Client: The target is a putative endonuclease from Bacteroidota: MWAFLIFSTFSMKEFYVYAIKSLERNYIYVGMTDNPERRFDEHNSGKGKATKPYAPFRMIFLEKVGPREAARKREKYLKSGVGKEFLRNLI

The starting design is a 91-residue minibinder: QPPSAKALAEEVDKKLAEIEKNGKPSPESMAEALELLAKAIKAVEKENPEKRADYLELLKKFEELKRAVDESKFDEAYSLFDDIIEEILDQ

The predicted pose of the binder on its target:
């Protein structure tokens, strides 16, 4: 009970890494965000410059990472050739 | 050599991470991140003078971001920061 009170004072913003797959094209986009639901909706409504031509999407990967720097590092891995191959094997 | 648009965008990421570790964002705490992002966008223009339309779109998003920060609409601000940073890093 006392440990829950200590944890409830966490002030750090939590980040996720995600991958979205175009429903109509052979295209996967990797990004990071603090709000996966909002960012997914933004991509599907055409707000992302790189992703706009490939909408609509489905989410194929979502991972809670933690701090911004850790999420950016994880995003960089998933954007690499090895990371992209991992993602292609999910679909 | 002056810092690249990508290097400046990485500095913006670092400033945002510092703010997130220290808790609640404010227009004051975000001022340095906004200043760095303005420099990053100017570097995009310098690096890609032939892509004026892309530069003008970044400026438009940056004006929206400044307004969101001024109005303490920080969910919108994070969305715009992430969208602009993502576009610069993906170049």
């Amino acid at each position: 009970m006392w440990a829950f009170l200590i944890f409830s004072t966490f002030s750090m913003k939590e980040f996720y890494v995600y991958a979205i797959k175009s429903l109509e094209r052979n295209y996967i986009y990797v990004g990071m965000t603090d709000n996966p639901e909002r960012r997914f909706d933004e991509h599907n409504s055409g707000k992302g410059k790189a992703t706009k031509p490939y909408a609509p999407f489905r989410m194929i990967f979502l991972e809670k990472v933690g701090p911004r720097e850790a999420a950016r590092k994880r995003e960089k891995y998933l954007k690499s050739g090895v990371g992209k191959e991992f993602l292609r094997n999910l679909i | 050599q002056p810092p690249s648009a990508k290097a400046l965008a990485e500095e913006v990421d670092k400033k945002l991470a510092e703010i997130e570790k220290n808790g609640k964002p404010s227009p004051e705490s975000m001022a340095e991140a906004l200043e760095l992002l303005a420099k990053a966008i100017k570097a995009v223009e310098k690096e890609n003078p032939e892509k004026r339309a892309d530069y003008l779109e970044l400026l438009k998003k940056f004006e929206e971001l400044k307004r969101a920060v001024d109005e303490s609409k920080f969910d919108e601000a994070y969305s715009l920061f992430d969208d602009i940073i993502e576009e610069i890093l993906d170049q």

What is the site like?

Consultant: It is rich in positive charge. The binder's first helix lies against target Arg68, Arg72, Lys13 and Phe15, its third reaches target Lys49, and its fourth runs past target Arg38, Arg39, Glu42, Tyr29 and Lys79. All structures and binding effects here are computed rather than measured.

Client: Binder Glu20 rests against target Lys13 and Phe15 and forms a salt bridge with Arg68, while binder Leu89 grazes target Arg72. What about Glu20 to Gly with Leu89 to Glu?

Consultant: That mutant is predicted to bind much more weakly, and no reliable pose emerges. Glycine gives up the salt bridge and may loosen the helix, though either edit could be responsible.

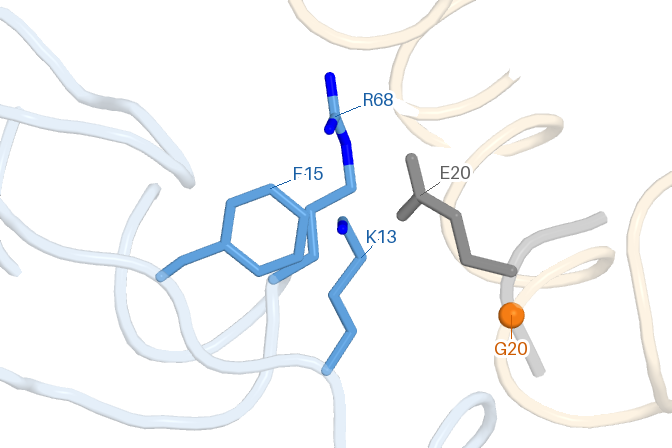
Glu20 to Gly near target Lys13, Phe15 and Arg68, with the old side chain gray, the new residue orange and target residues blue. In every panel, a dashed line is a polar contact in that particular model; some don't hold up in repeat predictions, and the text doesn't count them.

Client: What about Glu20 to Tyr, plus Tyr78 to Trp, where the tyrosine leans on target Lys13?

Consultant: Predicted affinity falls steeply, with no trustworthy placement of the binder. An aromatic ring cannot supply glutamate's charge, and tryptophan may fit poorly at 78.

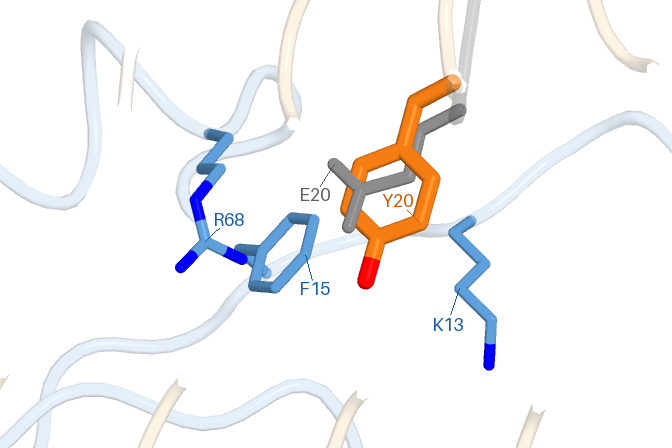
Glu20 to Tyr beside target Lys13, Phe15 and Arg68.

Client: And Glu20 to Trp with Ser79 to Tyr? The serine touches target Arg38 and hydrogen-bonds to Glu42.

Consultant: Computed binding goes down. Tyr79 keeps that hydrogen bond and spreads over target Asn35, Arg38, Arg39 and Glu42. Trp20 lies against target Met12 and Lys13 but offers no salt bridge to Arg68, a loss that may outweigh the added packing.

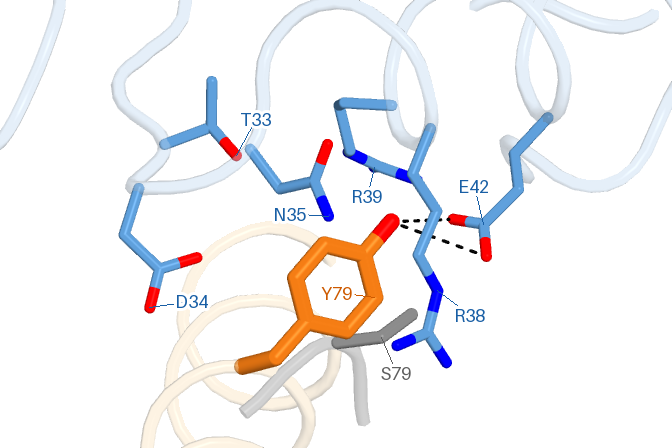
Ser79 to Tyr among target Asn35, Arg38, Arg39 and Glu42.

Client: Binder Ala17 sits against target Arg68. How does Ala17 to Ile fare with Leu89 to Ile, beside target Arg72?

Consultant: It is expected to be a far weaker binder. Ile17 touches target Arg68 and Glu69, while Ile89 has no lasting contact. The binder shifts, and its Glu20 leaves target Lys13 and Phe15. Position 17 may lack room for a branched side chain.

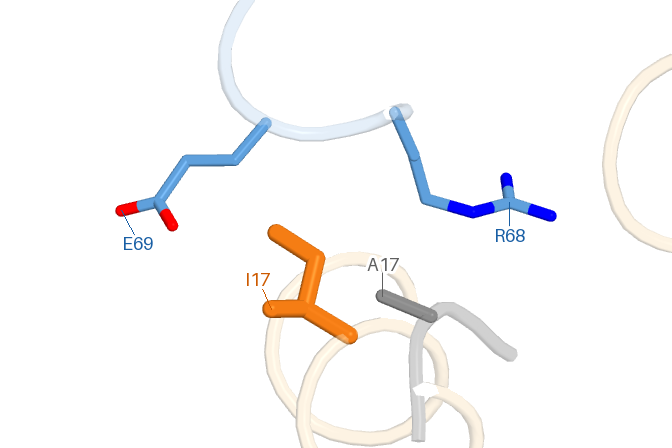
Ala17 to Ile with target Arg68 and Glu69.

Client: Binder Glu86 packs against and hydrogen-bonds to target Tyr29 and pairs with Arg39, though it lies near target Glu75. What about Glu86 to Arg, with Glu45 to Gly away from the interface?

Consultant: Predicted affinity is about level, so the starting design remains the incumbent. Arg86 loses those bonds and lies against target Arg39 despite their shared charge. Binder Asp90 gains packing against target Tyr29, which may partly compensate.

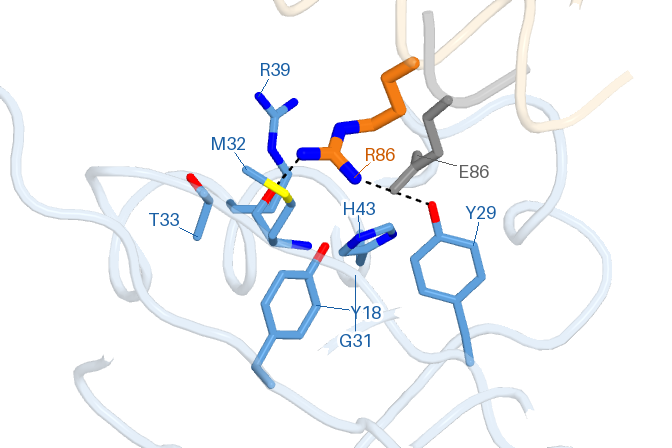
Glu86 to Arg near target Tyr18, Tyr29 and Arg39.

Client: Binder Asp13 touches target Arg68 and forms salt bridges with it and Arg72. What follows from Asp13 to Leu with Tyr78 to Gln, next to target Lys13?

Consultant: The pair is predicted to weaken binding greatly, leaving no dependable pose. Leucine cannot pair with either arginine, a plausible cost, but losing the ring at 78 may also matter.

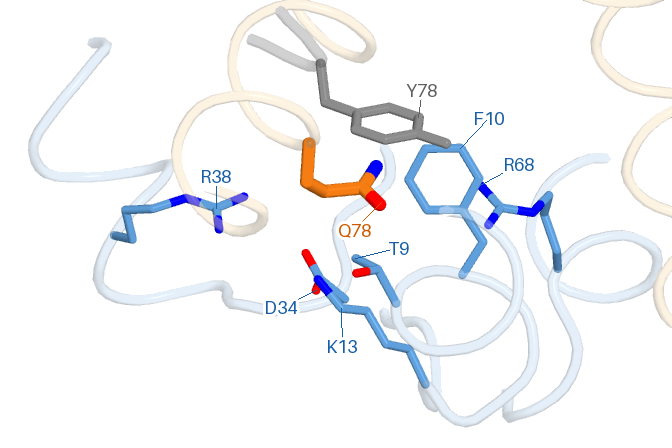
Tyr78 to Gln with target Phe10, Lys13, Asp34, Arg38 and Arg68.

Client: Binder Asp75 only brushes target Arg38, as binder Leu89 does target Arg72. What about Asp75 to Tyr and Leu89 to Lys?

Consultant: Computed binding drops sharply. Tyr75 hardly reaches target Lys13, Lys89 puts positive charge beside target Arg72, and binder Asp90 loses its salt bridge to target Lys79. Repulsion may unsettle this end of the helix.

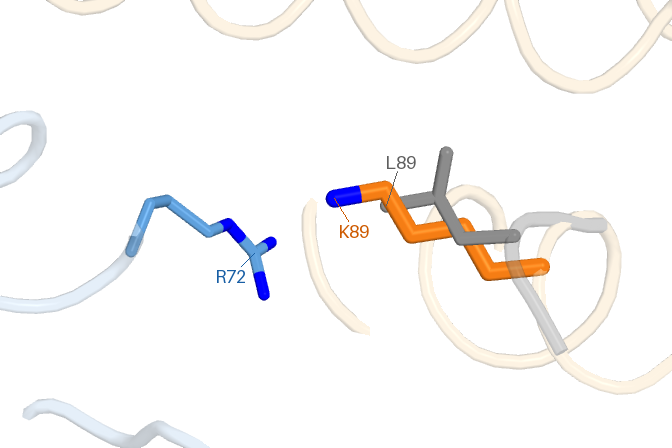
Leu89 to Lys beside target Arg72.

Client: Take Lys14 to Glu with Glu87 to Ser. The lysine has no steady partner, and the glutamate lies against target Lys49.

Consultant: This mutant is predicted to bind more weakly. Glu14 finds no partner either, and Ser87 scarcely meets target Lys49, so the shorter side chain at 87 is the likelier cause.

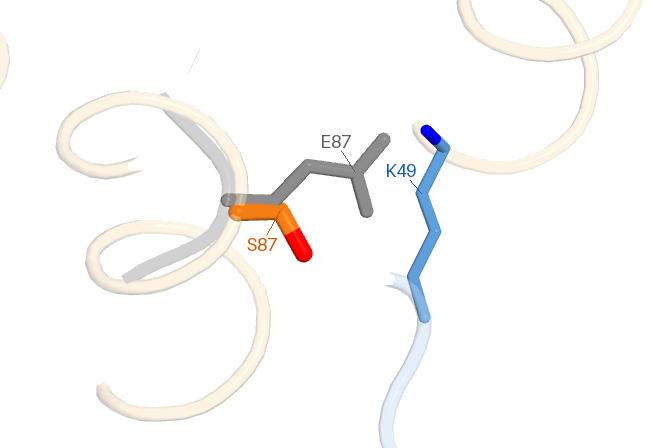
Glu87 to Ser beside target Lys49.

Client: Binder Leu16 presses against target Arg68, and binder Tyr78 against target Lys13. What about Leu16 to Ala and Tyr78 to Ala?

Consultant: Predicted affinity falls a long way. Both alanines keep those partners, and Ala78 adds target Phe10 and a backbone hydrogen bond to Lys13. But the binder moves, its Glu20 leaving target Lys13 and Phe15 and its Glu86 losing the hydrogen bond to target Tyr29. The larger side chains probably help seat it.

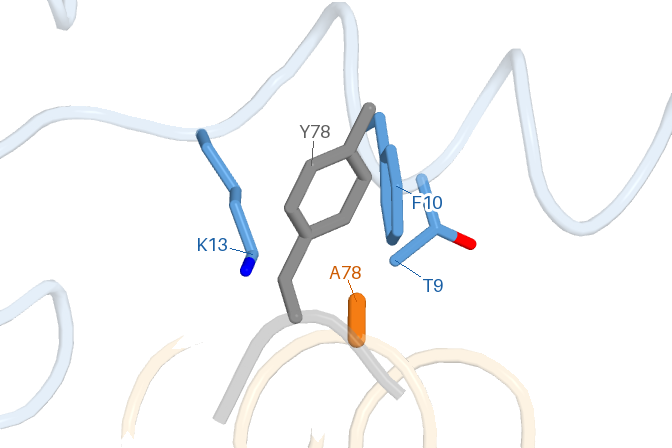
Tyr78 to Ala near target Thr9, Phe10 and Lys13, with the old binder laid onto the new pose.

Client: And Tyr78 to Phe with Lys61 to Arg, where the lysine just skims target Lys47?

Consultant: These edits are predicted to weaken binding. Arg61 has no stable contact, and Phe78 leaves target Lys13 and only grazes Arg68. The tyrosine hydroxyl may help position the ring, although its effect is not isolated.

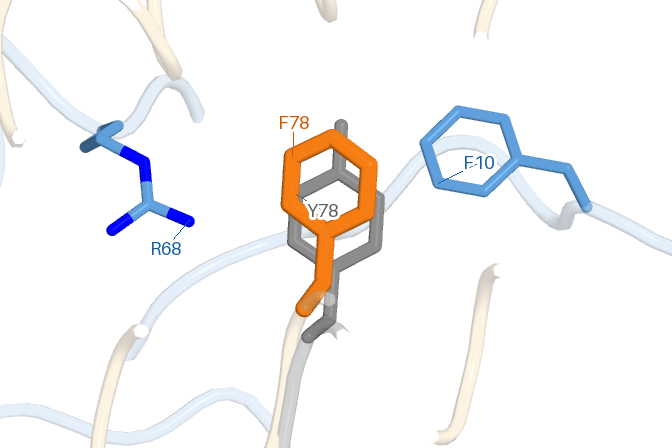
Tyr78 to Phe near target Phe10 and Arg68, with the old binder laid onto the new pose.

Client: What about Asp13 to Glu and Leu16 to Ile? Both old residues touch target Arg68, and the aspartate also pairs with Arg72.

Consultant: Computed binding goes down. Glu13 keeps both salt bridges, but Ile16 nearly loses target Arg68. Binder Ala17 comes away from that arginine, and binder Glu20 from target Lys13 and Phe15. Shape seems to matter here even when charge is preserved.

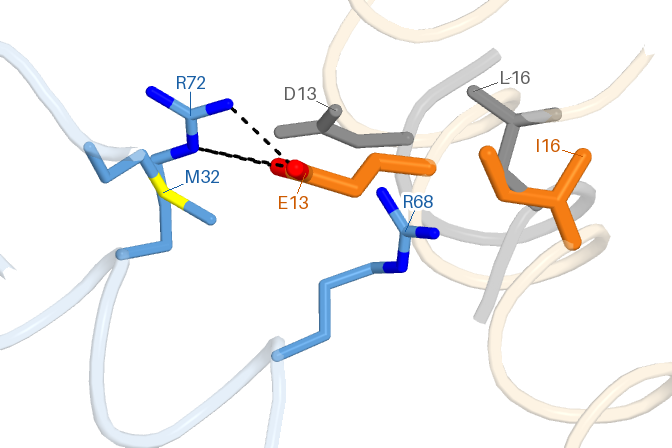
Asp13 to Glu and Leu16 to Ile with target Met32, Arg68 and Arg72.

Client: How about Glu20 to Lys, at the salt bridge to target Arg68, with Leu89 to Met, by target Arg72?

Consultant: That is expected to be a much weaker binder, and its pose is too uncertain to read. A likely reason is that Lys20 brings positive charge between target Lys13 and Arg68.

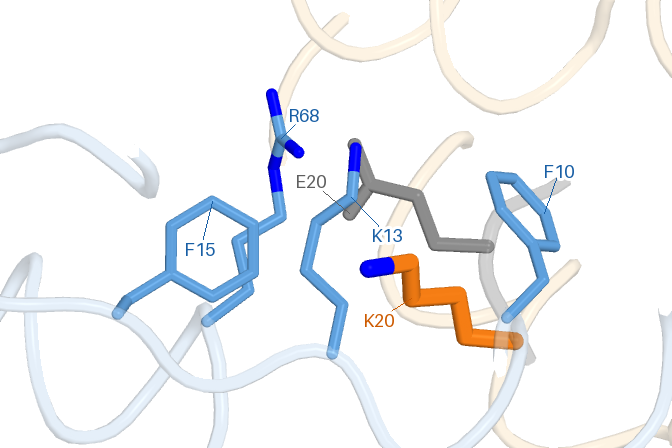
Glu20 to Lys among target Phe10, Lys13, Phe15 and Arg68.

Client: Binder Lys21 lightly touches target Met12 and Glu69, and binder Gly23, in a loop, grazes target Ser11. What about Lys21 to Arg and Gly23 to Asp?

Consultant: Computed binding is essentially unchanged, and neither edit is kept. Arg21 forms a salt bridge with target Glu69, while Asp23 brushes target Phe10. The contacts do not explain why the extra bridge brings no gain.

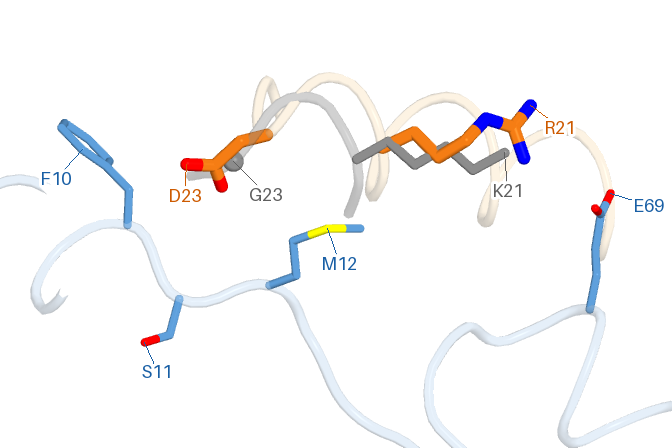
Lys21 to Arg and Gly23 to Asp with target Phe10, Ser11, Met12 and Glu69.

Client: Binder Asp54 lies against target Lys49 in a salt bridge. What happens with Asp54 to Trp and Leu89 to Tyr, at the glancing contact with target Arg72?

Consultant: This mutant is predicted to bind more tightly and becomes the incumbent. Trp54 lies against target Lys49, Tyr89 against target Arg72, and binder Asp90 adds packing with target Tyr29. Aromatic faces suit long cationic side chains, which may explain the gain, though neither edit can take the credit alone.

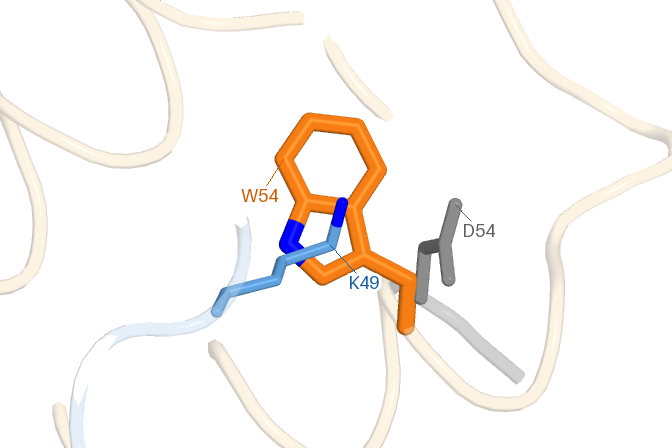
Asp54 to Trp beside target Lys49.

Client: In this incumbent, binder Ala17 touches target Arg68 and Glu69, and binder Lys21 pairs with that glutamate. What about Ala17 to Thr and Lys21 to Val?

Consultant: Predicted affinity falls sharply. Thr17 hardly touches either partner, and Val21 loses the salt bridge, merely skimming target Phe10 and Met12. Branching at 17 may again fit badly, and both new residues are less suited to a helix.

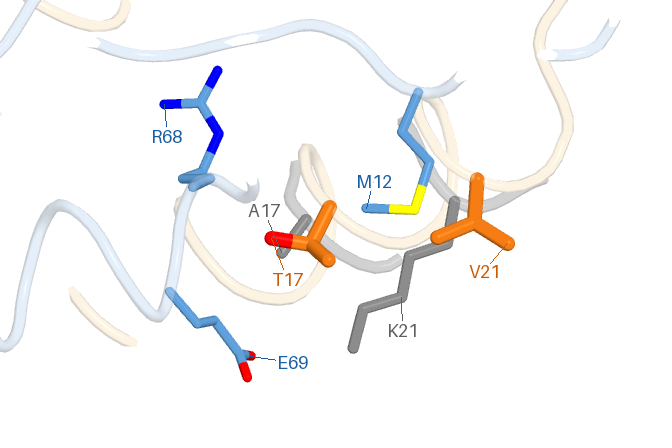
Ala17 to Thr and Lys21 to Val with target Met12, Arg68 and Glu69.

Client: Neither Glu18 nor Asp75 of the incumbent has a steady target contact. What about Glu18 to Ala and Asp75 to Glu?

Consultant: Predicted binding stays about the same, so the incumbent stands. Binder Glu75 reaches a salt bridge with target Lys13 but also approaches target Asp34, so attraction and repulsion may cancel.

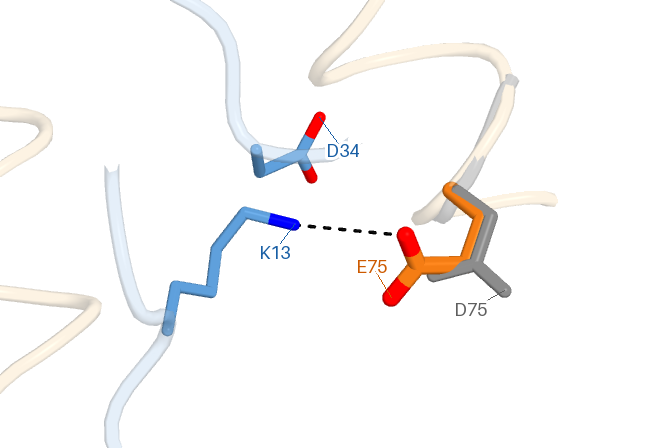
Asp75 to Glu with target Lys13 and Asp34.

Client: And Asp13 to Glu with Tyr78 to Gln? The aspartate still bridges target Arg68 and Arg72, and the tyrosine still meets target Lys13.

Consultant: The mutant is expected to be a weaker binder. Glu13 keeps both bridges, and Gln78 touches and hydrogen-bonds to target Lys13. However, the pose shifts, and binder Ala17, Glu20 and Glu87 lose packing against target Arg68, Lys13 and Lys49 respectively. That probably outweighs the local gains.

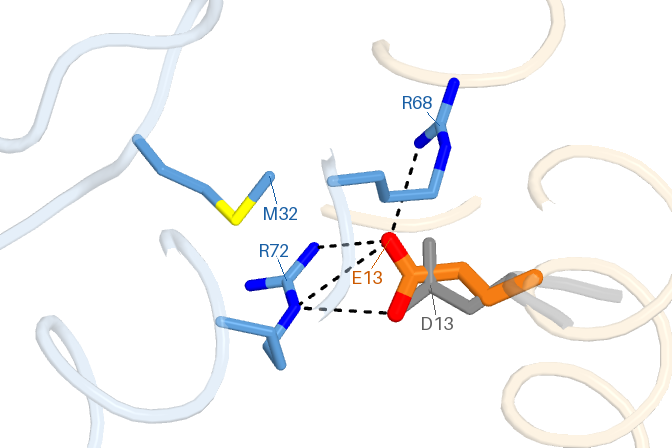
Asp13 to Glu near target Met32, Arg68 and Arg72.

Client: Binder Ser79 now only grazes target Arg38, and binder Ala53 has no regular partner. What about Ala53 to Ser and Ser79 to Lys?

Consultant: Predicted affinity rises, and both edits join the incumbent. Ser53 stays out of contact, while binder Lys79 lies along target Arg38 and forms a salt bridge with Glu42. That bridge plausibly outweighs repulsion from the arginine, though a contribution from Ser53 cannot be excluded.

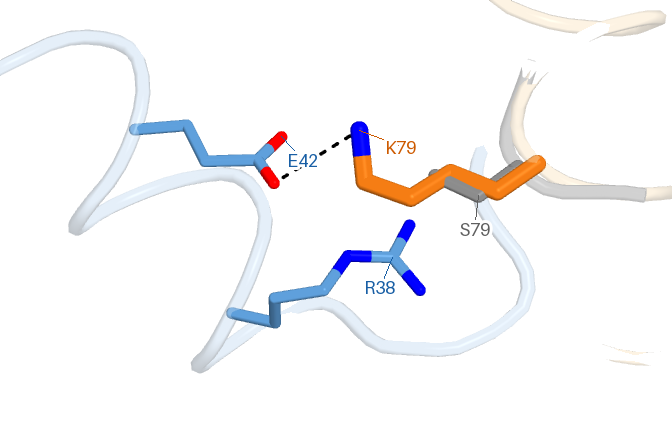
Ser79 to Lys with target Arg38 and Glu42.

Client: What about Leu16 to Ala with Glu20 to Lys? Both old residues still engage target Arg68, and the glutamate also touches Lys13 and Phe15.

Consultant: Computed binding goes down steeply, and no credible pose remains. Trimming the packing and reversing the charge around one arginine probably cost more than the gains elsewhere can cover.

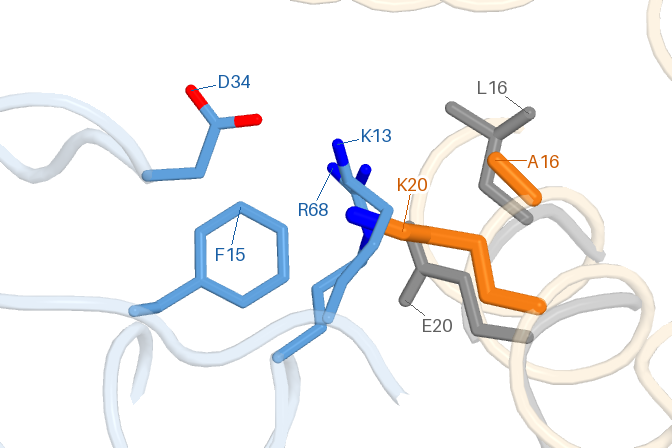
Leu16 to Ala and Glu20 to Lys near target Lys13, Phe15, Asp34 and Arg68, with the mutant laid onto the earlier design's pose.

Client: Which design is best overall?

Consultant: The one carrying Ala53 to Ser, Asp54 to Trp, Ser79 to Lys and Leu89 to Tyr. It is predicted to bind far more tightly than the start, with a confidently modelled interface. Its sequence is: QPPSAKALAEEVDKKLAEIEKNGKPSPESMAEALELLAKAIKAVEKENPEKRSWYLELLKKFEELKRAVDESKFDEAYKLFDDIIEEIYDQ

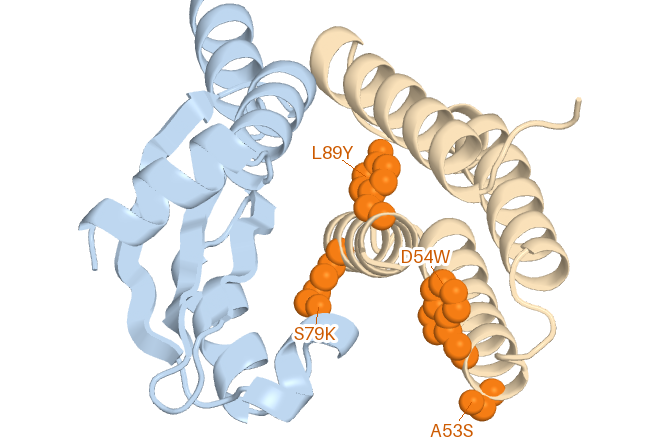
The final complex, with the target pale blue, the binder pale orange and side chains that differ from the start as orange spheres.

Client: So what does this target want from a binder?

Consultant: The predictions favor an acidic, closely fitting first helix. Binder Asp13 pairs with target Arg68 and Arg72, and binder Glu20 pairs with Arg68 while touching target Lys13 and Phe15. Binder Leu16 and a small Ala17 fit around the same arginine. On the flanks, binder Glu10 and Lys21 pair with target Lys76 and Glu69.

Elsewhere they favor binder Tyr78 against target Lys13, binder Trp54 and Glu87 against target Lys49, binder Tyr89 against target Arg72, and a lysine at binder position 79 reaching target Glu42. Binder Asp90 links target Tyr29 and Lys79, though no mutant tests it, while binder position 86 appears to tolerate even a charge reversal.

Because the edits come in pairs, single-position preferences remain inferences. With that caution, the predictions favor leaving binder Asp13, Leu16, Glu20 and Tyr78 alone, and avoiding branched side chains at 17, serine at 87, and lysine at 20 or 89.